Side-chain edits in a minibinder against a Pipefishvirus head-to-tail connector protein

The starting design was a 94-residue minibinder modelled against the head-to-tail connector protein from Pipefishvirus, or possibly one domain of it. All structures and binding outcomes here came from computation rather than experiment.

Target sequence: MKCVIGIPLRPEMLMAAGPYLRNAAEDAVQMQAETLGEIVLGDVDLAYCGPVNAIPDEYAWLTNGAPPFFVIAVYVAEISDAR

Starting binder: PSSSEAQMIKVYRVDEKGEGGNGPKPDLVFVIDGIASIMLHALKDKDPEIRKKSVKDLIKLISKEEVEDVKKFLKERGEEKQLKLFKKYYKELQ

A model of the two together, with the target as the first chain:
């Protein structure tokens, strides 16, 4: 099961938040995998980080409701039923 | 942005998009408010000087409602050391 995780942020937060964005994405994937009774396969990978209004078309639905002046970090991950 | 929108861990299934071939796009898409999780990981930074600066910089950028959300998150996850440290840094900025 392939997962895409969006983390929208106010742009002024990016400098202080940046070093921790991957960990936040990992936490989100891990919590969802635990809810589903599944495991996370490998690490999360950064697919995009930049303005909401410049997001690649393949991730455009992640911005649903996010203000266009925000930034968004997009991570991809995989989860699987190990049992 | 309004604090009323801050509680946004949204989980969507997006499997109908059909992008080339028969290979599915992501099976699961979710948008999170990462403030509390980012703060948790900043509080866990191994470098005390970086930790102090990062956490204080984040606190200056969040609302009082977001501060309370962070406290709730840390408490619910049993992160008692991080909760103490967060309150300490918050108090130092007052």
């Amino acid at each position: 099961m392939k997962c895409v995780i969006g983390i929208p942020l106010r742009p002024e937060m990016l400098m202080a938040a940046g070093p921790y964005l991957r960990n936040a994405a990992e936490d989100a994937v891990q919590m969802q995998a635990e809810t589903l009774g599944e495991i996370v396969l490998g690490d999360v990978d950064l697919a995009y980080c930049g303005p909401v209004n410049a997001i690649p078309d393949e991730y455009a639905w992640l911005t649903n409701g996010a203000p266009p002046f925000f930034v968004i970090a997009v991570y991809v991950a995989e989860i699987s039923d190990a049992r | 942005p309004s604090s009323s929108e801050a509680q946004m861990i949204k989980v969507y299934r997006v499997d109908e998009k059909g992008e080339g071939g028969n290979g599915p796009k992501p099976d699961l898409v979710f948008v999170i408010d990462g403030i509390a999780s980012i703060m948790l990981h900043a509080l866990k930074d191994k470098d005390p000087e970086i930790r102090k600066k990062s956490v204080k910089d984040l606190i200056k950028l969040i609302s009082k409602e977001e501060v309370e959300d962070v406290k709730k998150f840390l408490k619910e996850r049993g992160e008692e050391k991080q909760l103490k440290l967060f309150k300490k840094y918050y108090k130092e900025l007052q």

The binder's second strand lay alongside the target's first, with backbone hydrogen bonds to target Lys2, Val4 and Gly6. Binder Ile35, Ile38, Leu58 and Leu61 covered a largely nonpolar patch including target Met13, Ala16, Ala17 and Leu21. Binder His41, Ala42, Asp45 and Ser54 surrounded target Tyr20, while binder Glu66 and Arg77 formed salt bridges with target Arg10 and Asp27, respectively. Each candidate was built from the best design so far and compared with it, and only improvements were carried forward.

1. P1F+V31L+I50Y left predicted binding about the same. On the binder's second strand, Val31 had rested against target Pro8, and the longer leucine met Gly6 instead. Binder Tyr50 only grazed target Pro19 and Tyr20, and binder position 1 had no lasting contact before or after. The extra bulk apparently found little new surface to cover.

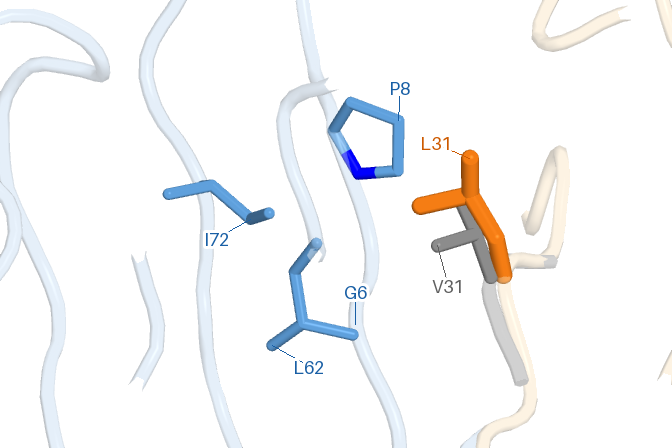
V31L near target Gly6, Pro8 and Leu62, with the old side chain in gray, the new one in orange and target residues in blue. Each close-up shows one of several predicted models, with close polar atoms joined by dashes; some don't hold up in repeat predictions, and the text doesn't count them.

2. Y12R+H41N+A42T was predicted to weaken binding. In the binder's second helix, His41 had touched target Tyr20, Asn23 and Asp27, whereas the smaller asparagine met Asn23 and Ala24. Binder Thr42 stayed against target Tyr20, and binder position 12 remained outside the interface. Losing the histidine ring or crowding the tyrosine with a branched threonine could each explain the drop.

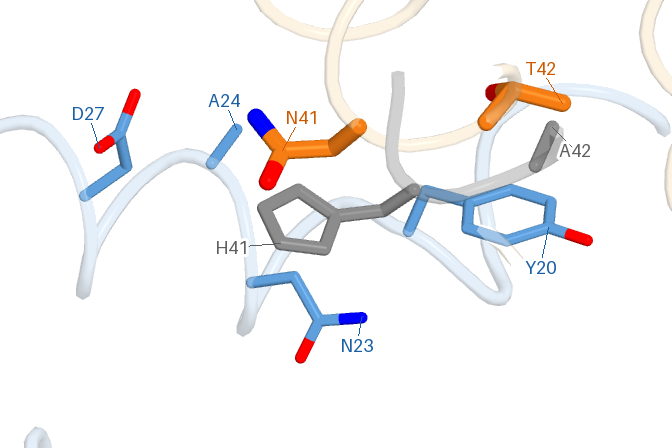
H41N and A42T with target Tyr20, Asn23, Ala24 and Asp27.

3. V11T+I32V+I38M was expected to reduce affinity. Binder Val32 kept the backbone hydrogen bond to target Gly6 but lost isoleucine's contacts with Ile5, Ile7 and Ala28. Binder Met38 added target Leu9 and Tyr20 to its neighbours, while Thr11 remained marginal and the salt bridge from binder Arg77 disappeared. The methionine's reach evidently did not make up for the rest, though no one edit could be blamed.

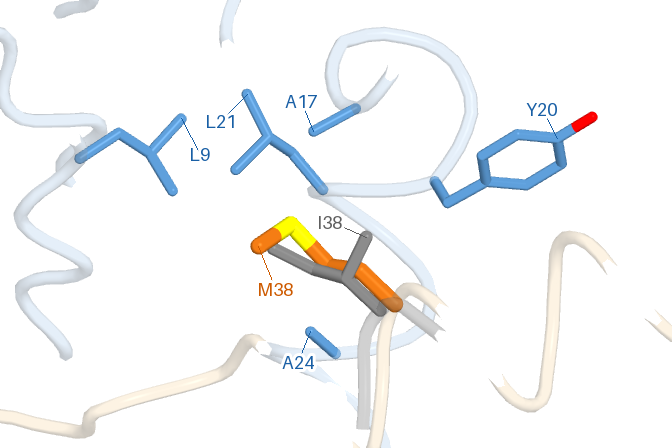
I38M among target Leu9, Ala17, Tyr20 and Leu21.

4. P26Y+R77H was predicted to be harmless, but no help. In a binder loop, Pro26 had touched target Val4 and Trp61, and tyrosine spread over Lys2, Cys3, Val4 and Tyr59. Binder His77, shorter than arginine and mostly uncharged, gave up the salt bridge to target Asp27. A gain and a loss may have cancelled, or neither mattered much.

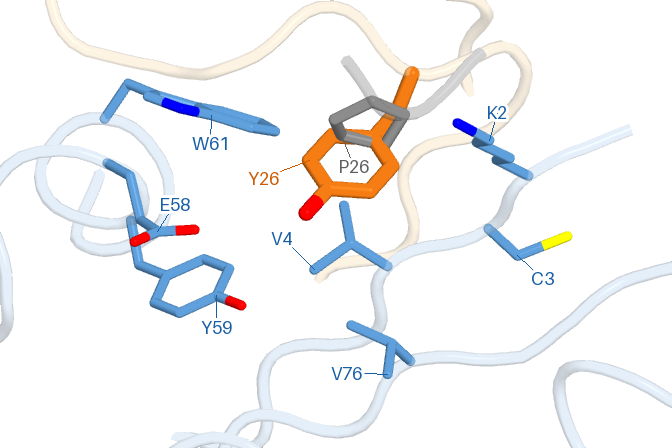
P26Y beside target Lys2, Cys3, Val4, Tyr59 and Trp61.

5. With A42L+S54E+L61I, predicted binding was far weaker. Binder Leu42 still touched target Tyr20, but that tyrosine lost its hydrogen bonds to binder positions 54 and 45 and its contact with His41. Two enlarged neighbours plausibly disrupted its pocket. Binder Ile61 may have added to the damage, keeping target Met13 but losing Glu12 and a backbone hydrogen bond to Arg10.

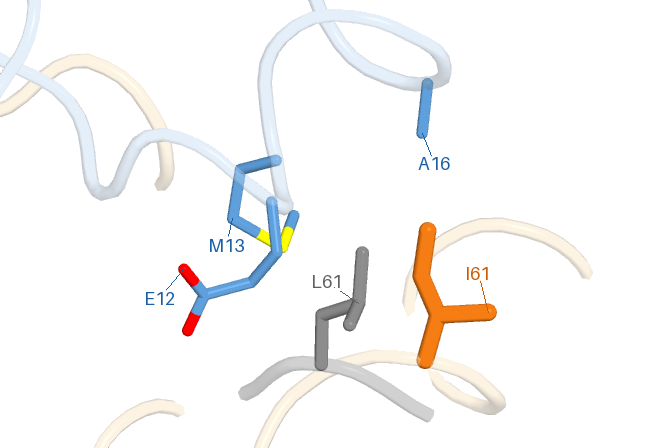
L61I with target Glu12, Met13 and Ala16.

6. P1N+K10R was predicted to strengthen binding, and both edits were carried forward. Neither original residue had a lasting target contact. Afterwards binder Asn1 still had none, and Arg10, on the binder's first strand, only brushed target Asn64. The contacts did not explain the improvement.

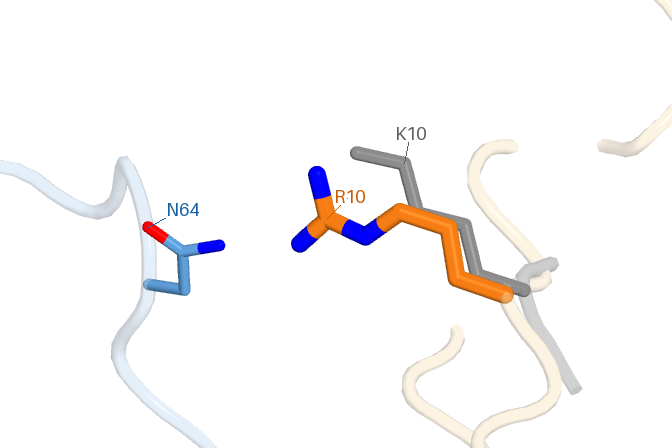
K10R near target Asn64.

7. S37Y+A42Y was predicted to be very harmful. Binder Tyr37 stayed against target Ala24 but lacked serine's hydrogen bond to target Asp27, and binder Tyr42 met target Ala16 instead of Tyr20. The binder moved on the target, breaking the hydrogen bond from its Asp45 to target Tyr20. Two aromatic rings were probably more than this close-fitting helix face could hold.

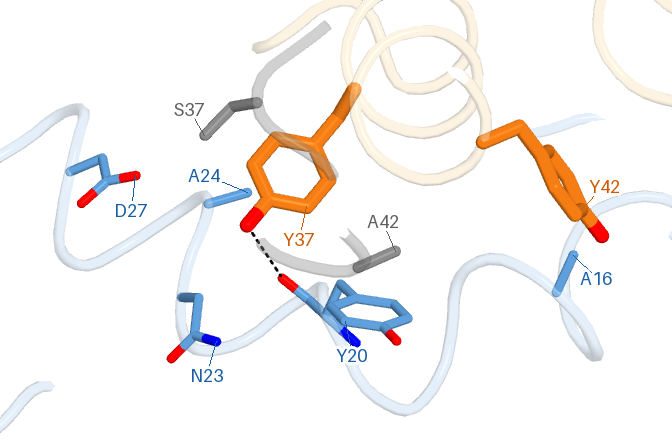
S37Y and A42Y with target Ala16, Tyr20, Ala24 and Asp27.

8. D27R+S37R+D45E was expected to enhance affinity and became the best design so far. Binder Arg37 replaced serine's hydrogen bond to target Asp27 with a salt bridge and reached Met31. Binder Glu45 touched target Tyr20 without the earlier hydrogen bond, and binder position 27 let go of target Met1 and Lys2. The binder also settled differently: its first strand now paired with the target's, its Ala6 met target Pro67 and Phe70, and its Gln7 hydrogen-bonded to the backbone of target Arg10. This rearrangement may have mattered more than any one new side-chain contact.

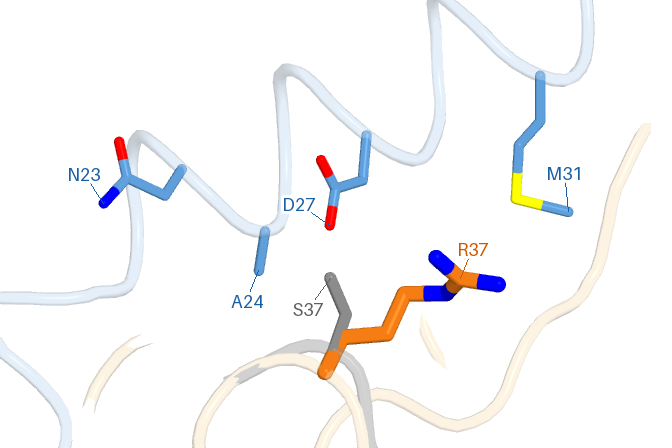
S37R beside target Ala24, Asp27 and Met31.

9. R13A alone made predicted binding weaker. From the binder's first strand, Arg13 had lain against target Met1 and Leu36 and formed a salt bridge with Glu38. Alanine only skimmed the target's first few residues, and some contacts from the binder's first helix also went. Arginine seemed to suit this spot by offering both a long aliphatic stem and a positive tip.

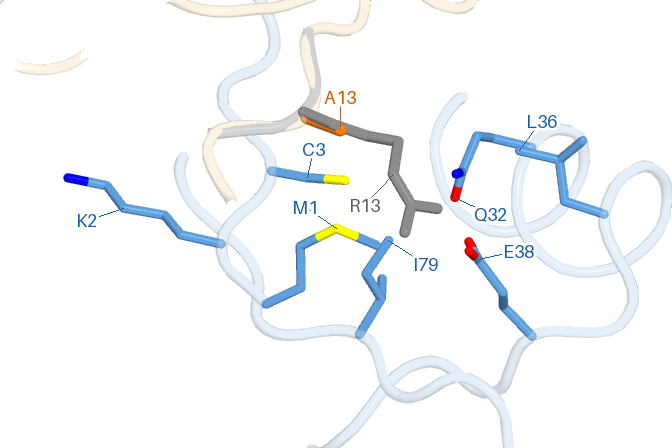
R13A with target Met1, Leu36 and Glu38.

10. R10F+P26Y+L58M was predicted to weaken binding. Binder Phe10 kept the backbone hydrogen bond to target Gly6 and added Pro8, binder Tyr26 stayed on target Trp61, and binder Met58 added target Met13 to Ala16 and Ala17. However, binder Ala6 lost target Pro67, and binder Gln7 lost target Arg10. The added nonpolar contact may have come at the expense of seating the first helix.

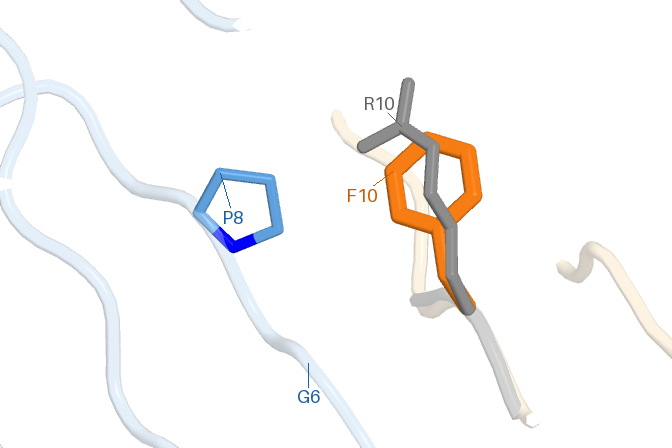
R10F next to target Gly6 and Pro8.

11. A42I by itself was expected to reduce affinity sharply. Isoleucine touched target Tyr20 as alanine had, but farther away binder Ala6 and Gln7 lost their hold on target Pro67 and Arg10. This isolated the cost of enlarging binder position 42. Threonine, leucine and tyrosine there had also appeared in poorer candidates, suggesting that the space beside target Tyr20 had room for little more than a methyl group.

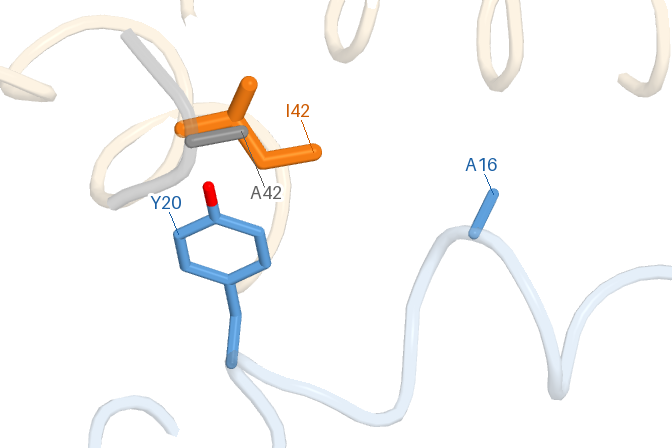
A42I beside target Ala16 and Tyr20.

12. Predicted binding was weaker with A6Y+R10L+E66L. Binder Tyr6 lost alanine's contacts with target Pro67 and Phe70, perhaps because the ring did not fit, and neighbouring Gln7 came away too. Uncharged binder Leu66 could not keep the salt bridge to target Arg10. Binder Leu10 retained its backbone pairing and added target Asn64, which did not rescue the combination.

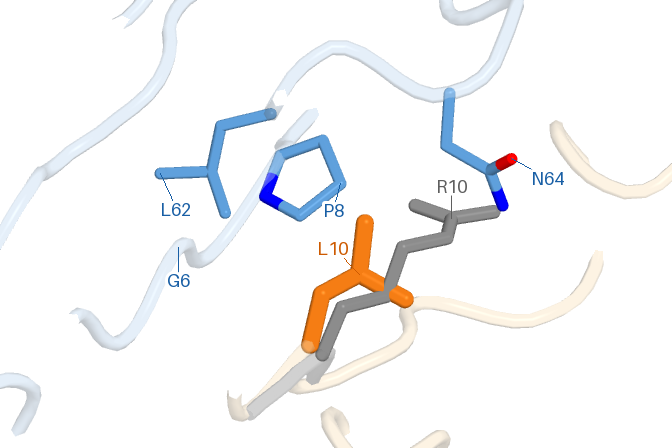
R10L with target Gly6, Pro8, Leu62 and Asn64.

13. M8H+R10V+L61H was predicted to be harmful. Little changed locally: binder His8 stayed marginal, Val10 kept the backbone bond to target Gly6, and His61 had the same partners as leucine. Binder Ala6 and Gln7, however, lost target Pro67 and Phe70, respectively. Every replacement of binder Arg10 had coincided with a looser first helix, but always alongside other edits, so the cause remained uncertain.

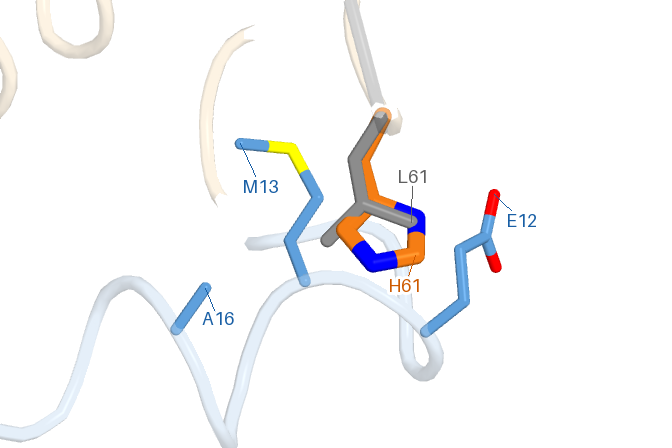
L61H near target Glu12, Met13 and Ala16.

14. I32E+E66D was expected to leave affinity essentially unchanged. Binder Ile32 had touched target Ala28 and Met31, whereas glutamate only grazed Met31. The shorter binder Asp66 lost the salt bridge to target Arg10. Neither interaction appeared essential in this arrangement, which also cast doubt on the lost bridge as the explanation for candidate 12.

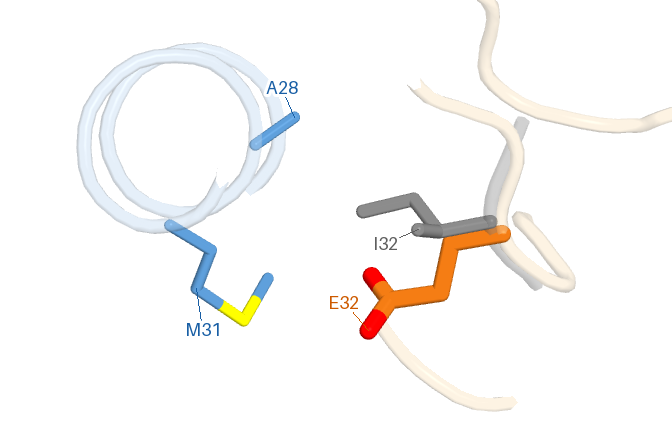
I32E with target Ala28 and Met31.

15. R37S was predicted to be helpful, and the restored serine was carried forward. Binder position 37 gave up its salt bridge to target Asp27 and its contact with Met31, but binder Arg77 took over both. Binder Phe30 also gained target Ala28, and binder Ile38 gained target Leu9. The small side chain probably made room for its neighbours. Arg37 had arrived in a successful combination, yet the design fared better without it.

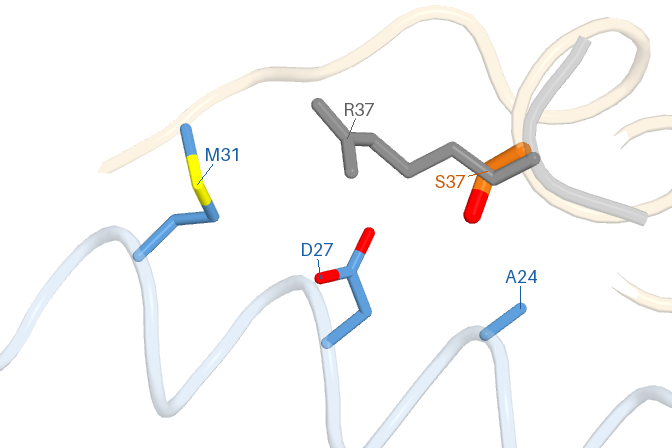
R37S beside target Ala24, Asp27 and Met31.

16. Q7N+F30L made predicted binding much weaker. Binder Gln7 had touched target Leu9, Arg10 and Phe70 and hydrogen-bonded to the backbone of that arginine, and the shorter asparagine kept none of this. The binder slipped back toward its original second-strand pairing, with its Leu30 bonding to the backbone at target Val4 and Gly6. Either edit might have tipped it away from the favored arrangement.

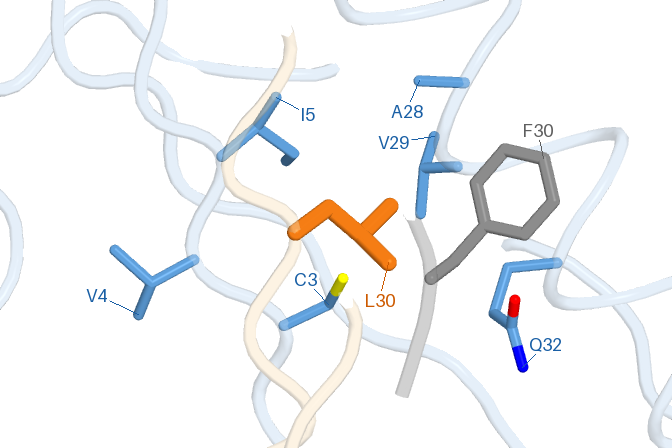
F30L with target Cys3, Val4, Ile5, Ala28 and Gln32, the old binder superimposed on the new pose.

17. S3G+Y12V+R77K was predicted to weaken binding greatly. Binder Tyr12 had paired with the backbone of target Val4 while lying against Trp61 and Leu62, and valine kept only Trp61. Binder Lys77 lost the salt bridge to target Asp27 despite its positive charge, and binder Gly3 lost a faint contact. The binder changed position, bringing its Arg27 near the like-charged target Lys2. Loss of the aromatic anchor was a plausible cause, though not an isolated one.

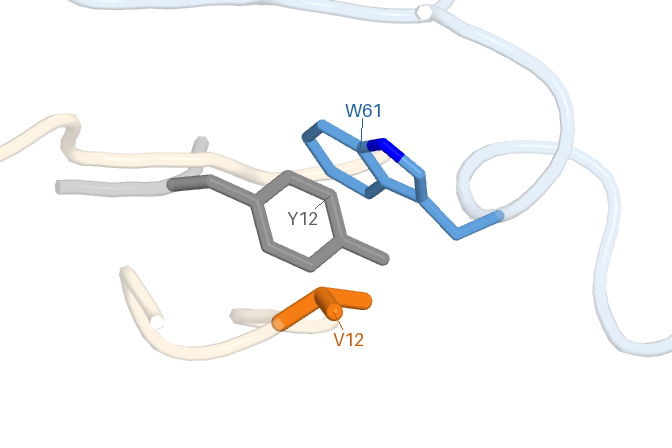
Y12V next to target Trp61, with the old binder overlaid on the new pose.

18. M8Y+Y12D+L61H was expected to reduce affinity severely. Binder Asp12 lost all of tyrosine's contacts, Tyr8 found no steady partner, and His61 again kept leucine's. The binder moved toward second-strand pairing and shed contacts from its first helix. A small, charged aspartate was probably a poor match for target Trp61 and Leu62, although the other edits may have contributed.

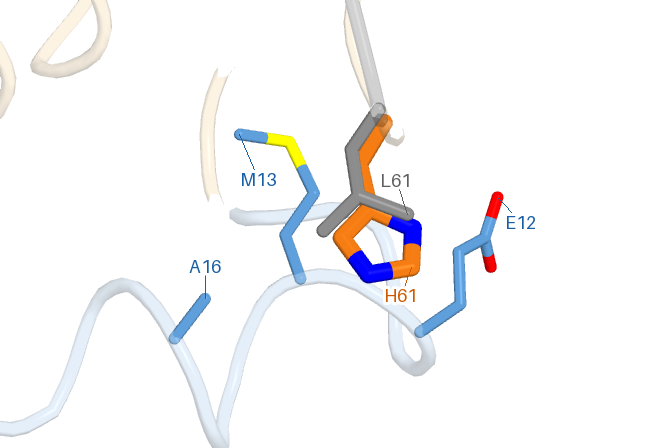
L61H with target Glu12, Met13 and Ala16.

The best design overall was candidate 15, which differed from the start by P1N+K10R+D27R+D45E. Its predicted binding was far stronger than the starting design's, and its interface was modelled with confidence.

Final binder: NSSSEAQMIRVYRVDEKGEGGNGPKPRLVFVIDGIASIMLHALKEKDPEIRKKSVKDLIKLISKEEVEDVKKFLKERGEEKQLKLFKKYYKELQ

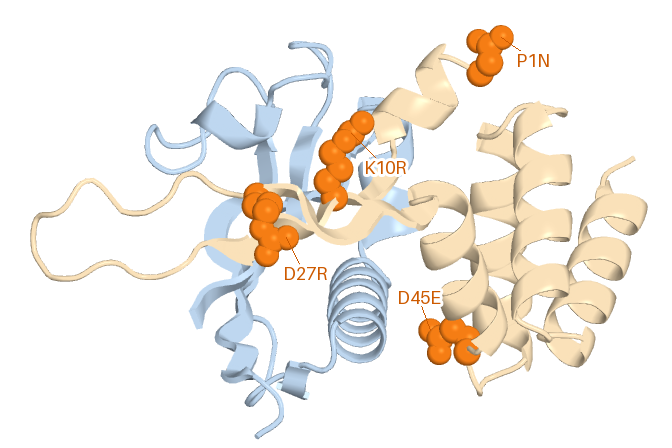
The final complex, with the target in pale blue, the binder in pale orange and side chains that differ from the start as orange spheres.

The predictions favored a binder that paired its first strand with the target's, through backbone bonds from binder positions 10, 12 and 14. Along that strand they favored arginine at 13, facing target Glu38 and Asp81, and apparently tyrosine at 12, against target Trp61 and Leu62. A small binder Ala6 and a hydrogen-bonding Gln7 seated the first helix near target Phe70. Arginines at binder positions 10 and 27 accompanied improvements, but neither was tested alone.

On the target's helical surface, the predictions favored a snug pocket for Tyr20, built from binder Ala42 and His41 with hydrogen bonds from Glu45 and Ser54. Nonpolar binder residues at 35, 38, 58 and 61 covered the adjoining patch. Serine was preferred to arginine at binder position 37, leaving target Asp27 to binder Arg77, while the salt bridge from binder Glu66 looked dispensable.

The clearest things to avoid were extra bulk at binder position 42 and trimming Arg13 to alanine. Combinations that shortened binder Gln7 or replaced Tyr12 also fared badly. Added contact at an edited residue did not improve predicted binding when the binder's first helix or first strand lost its place.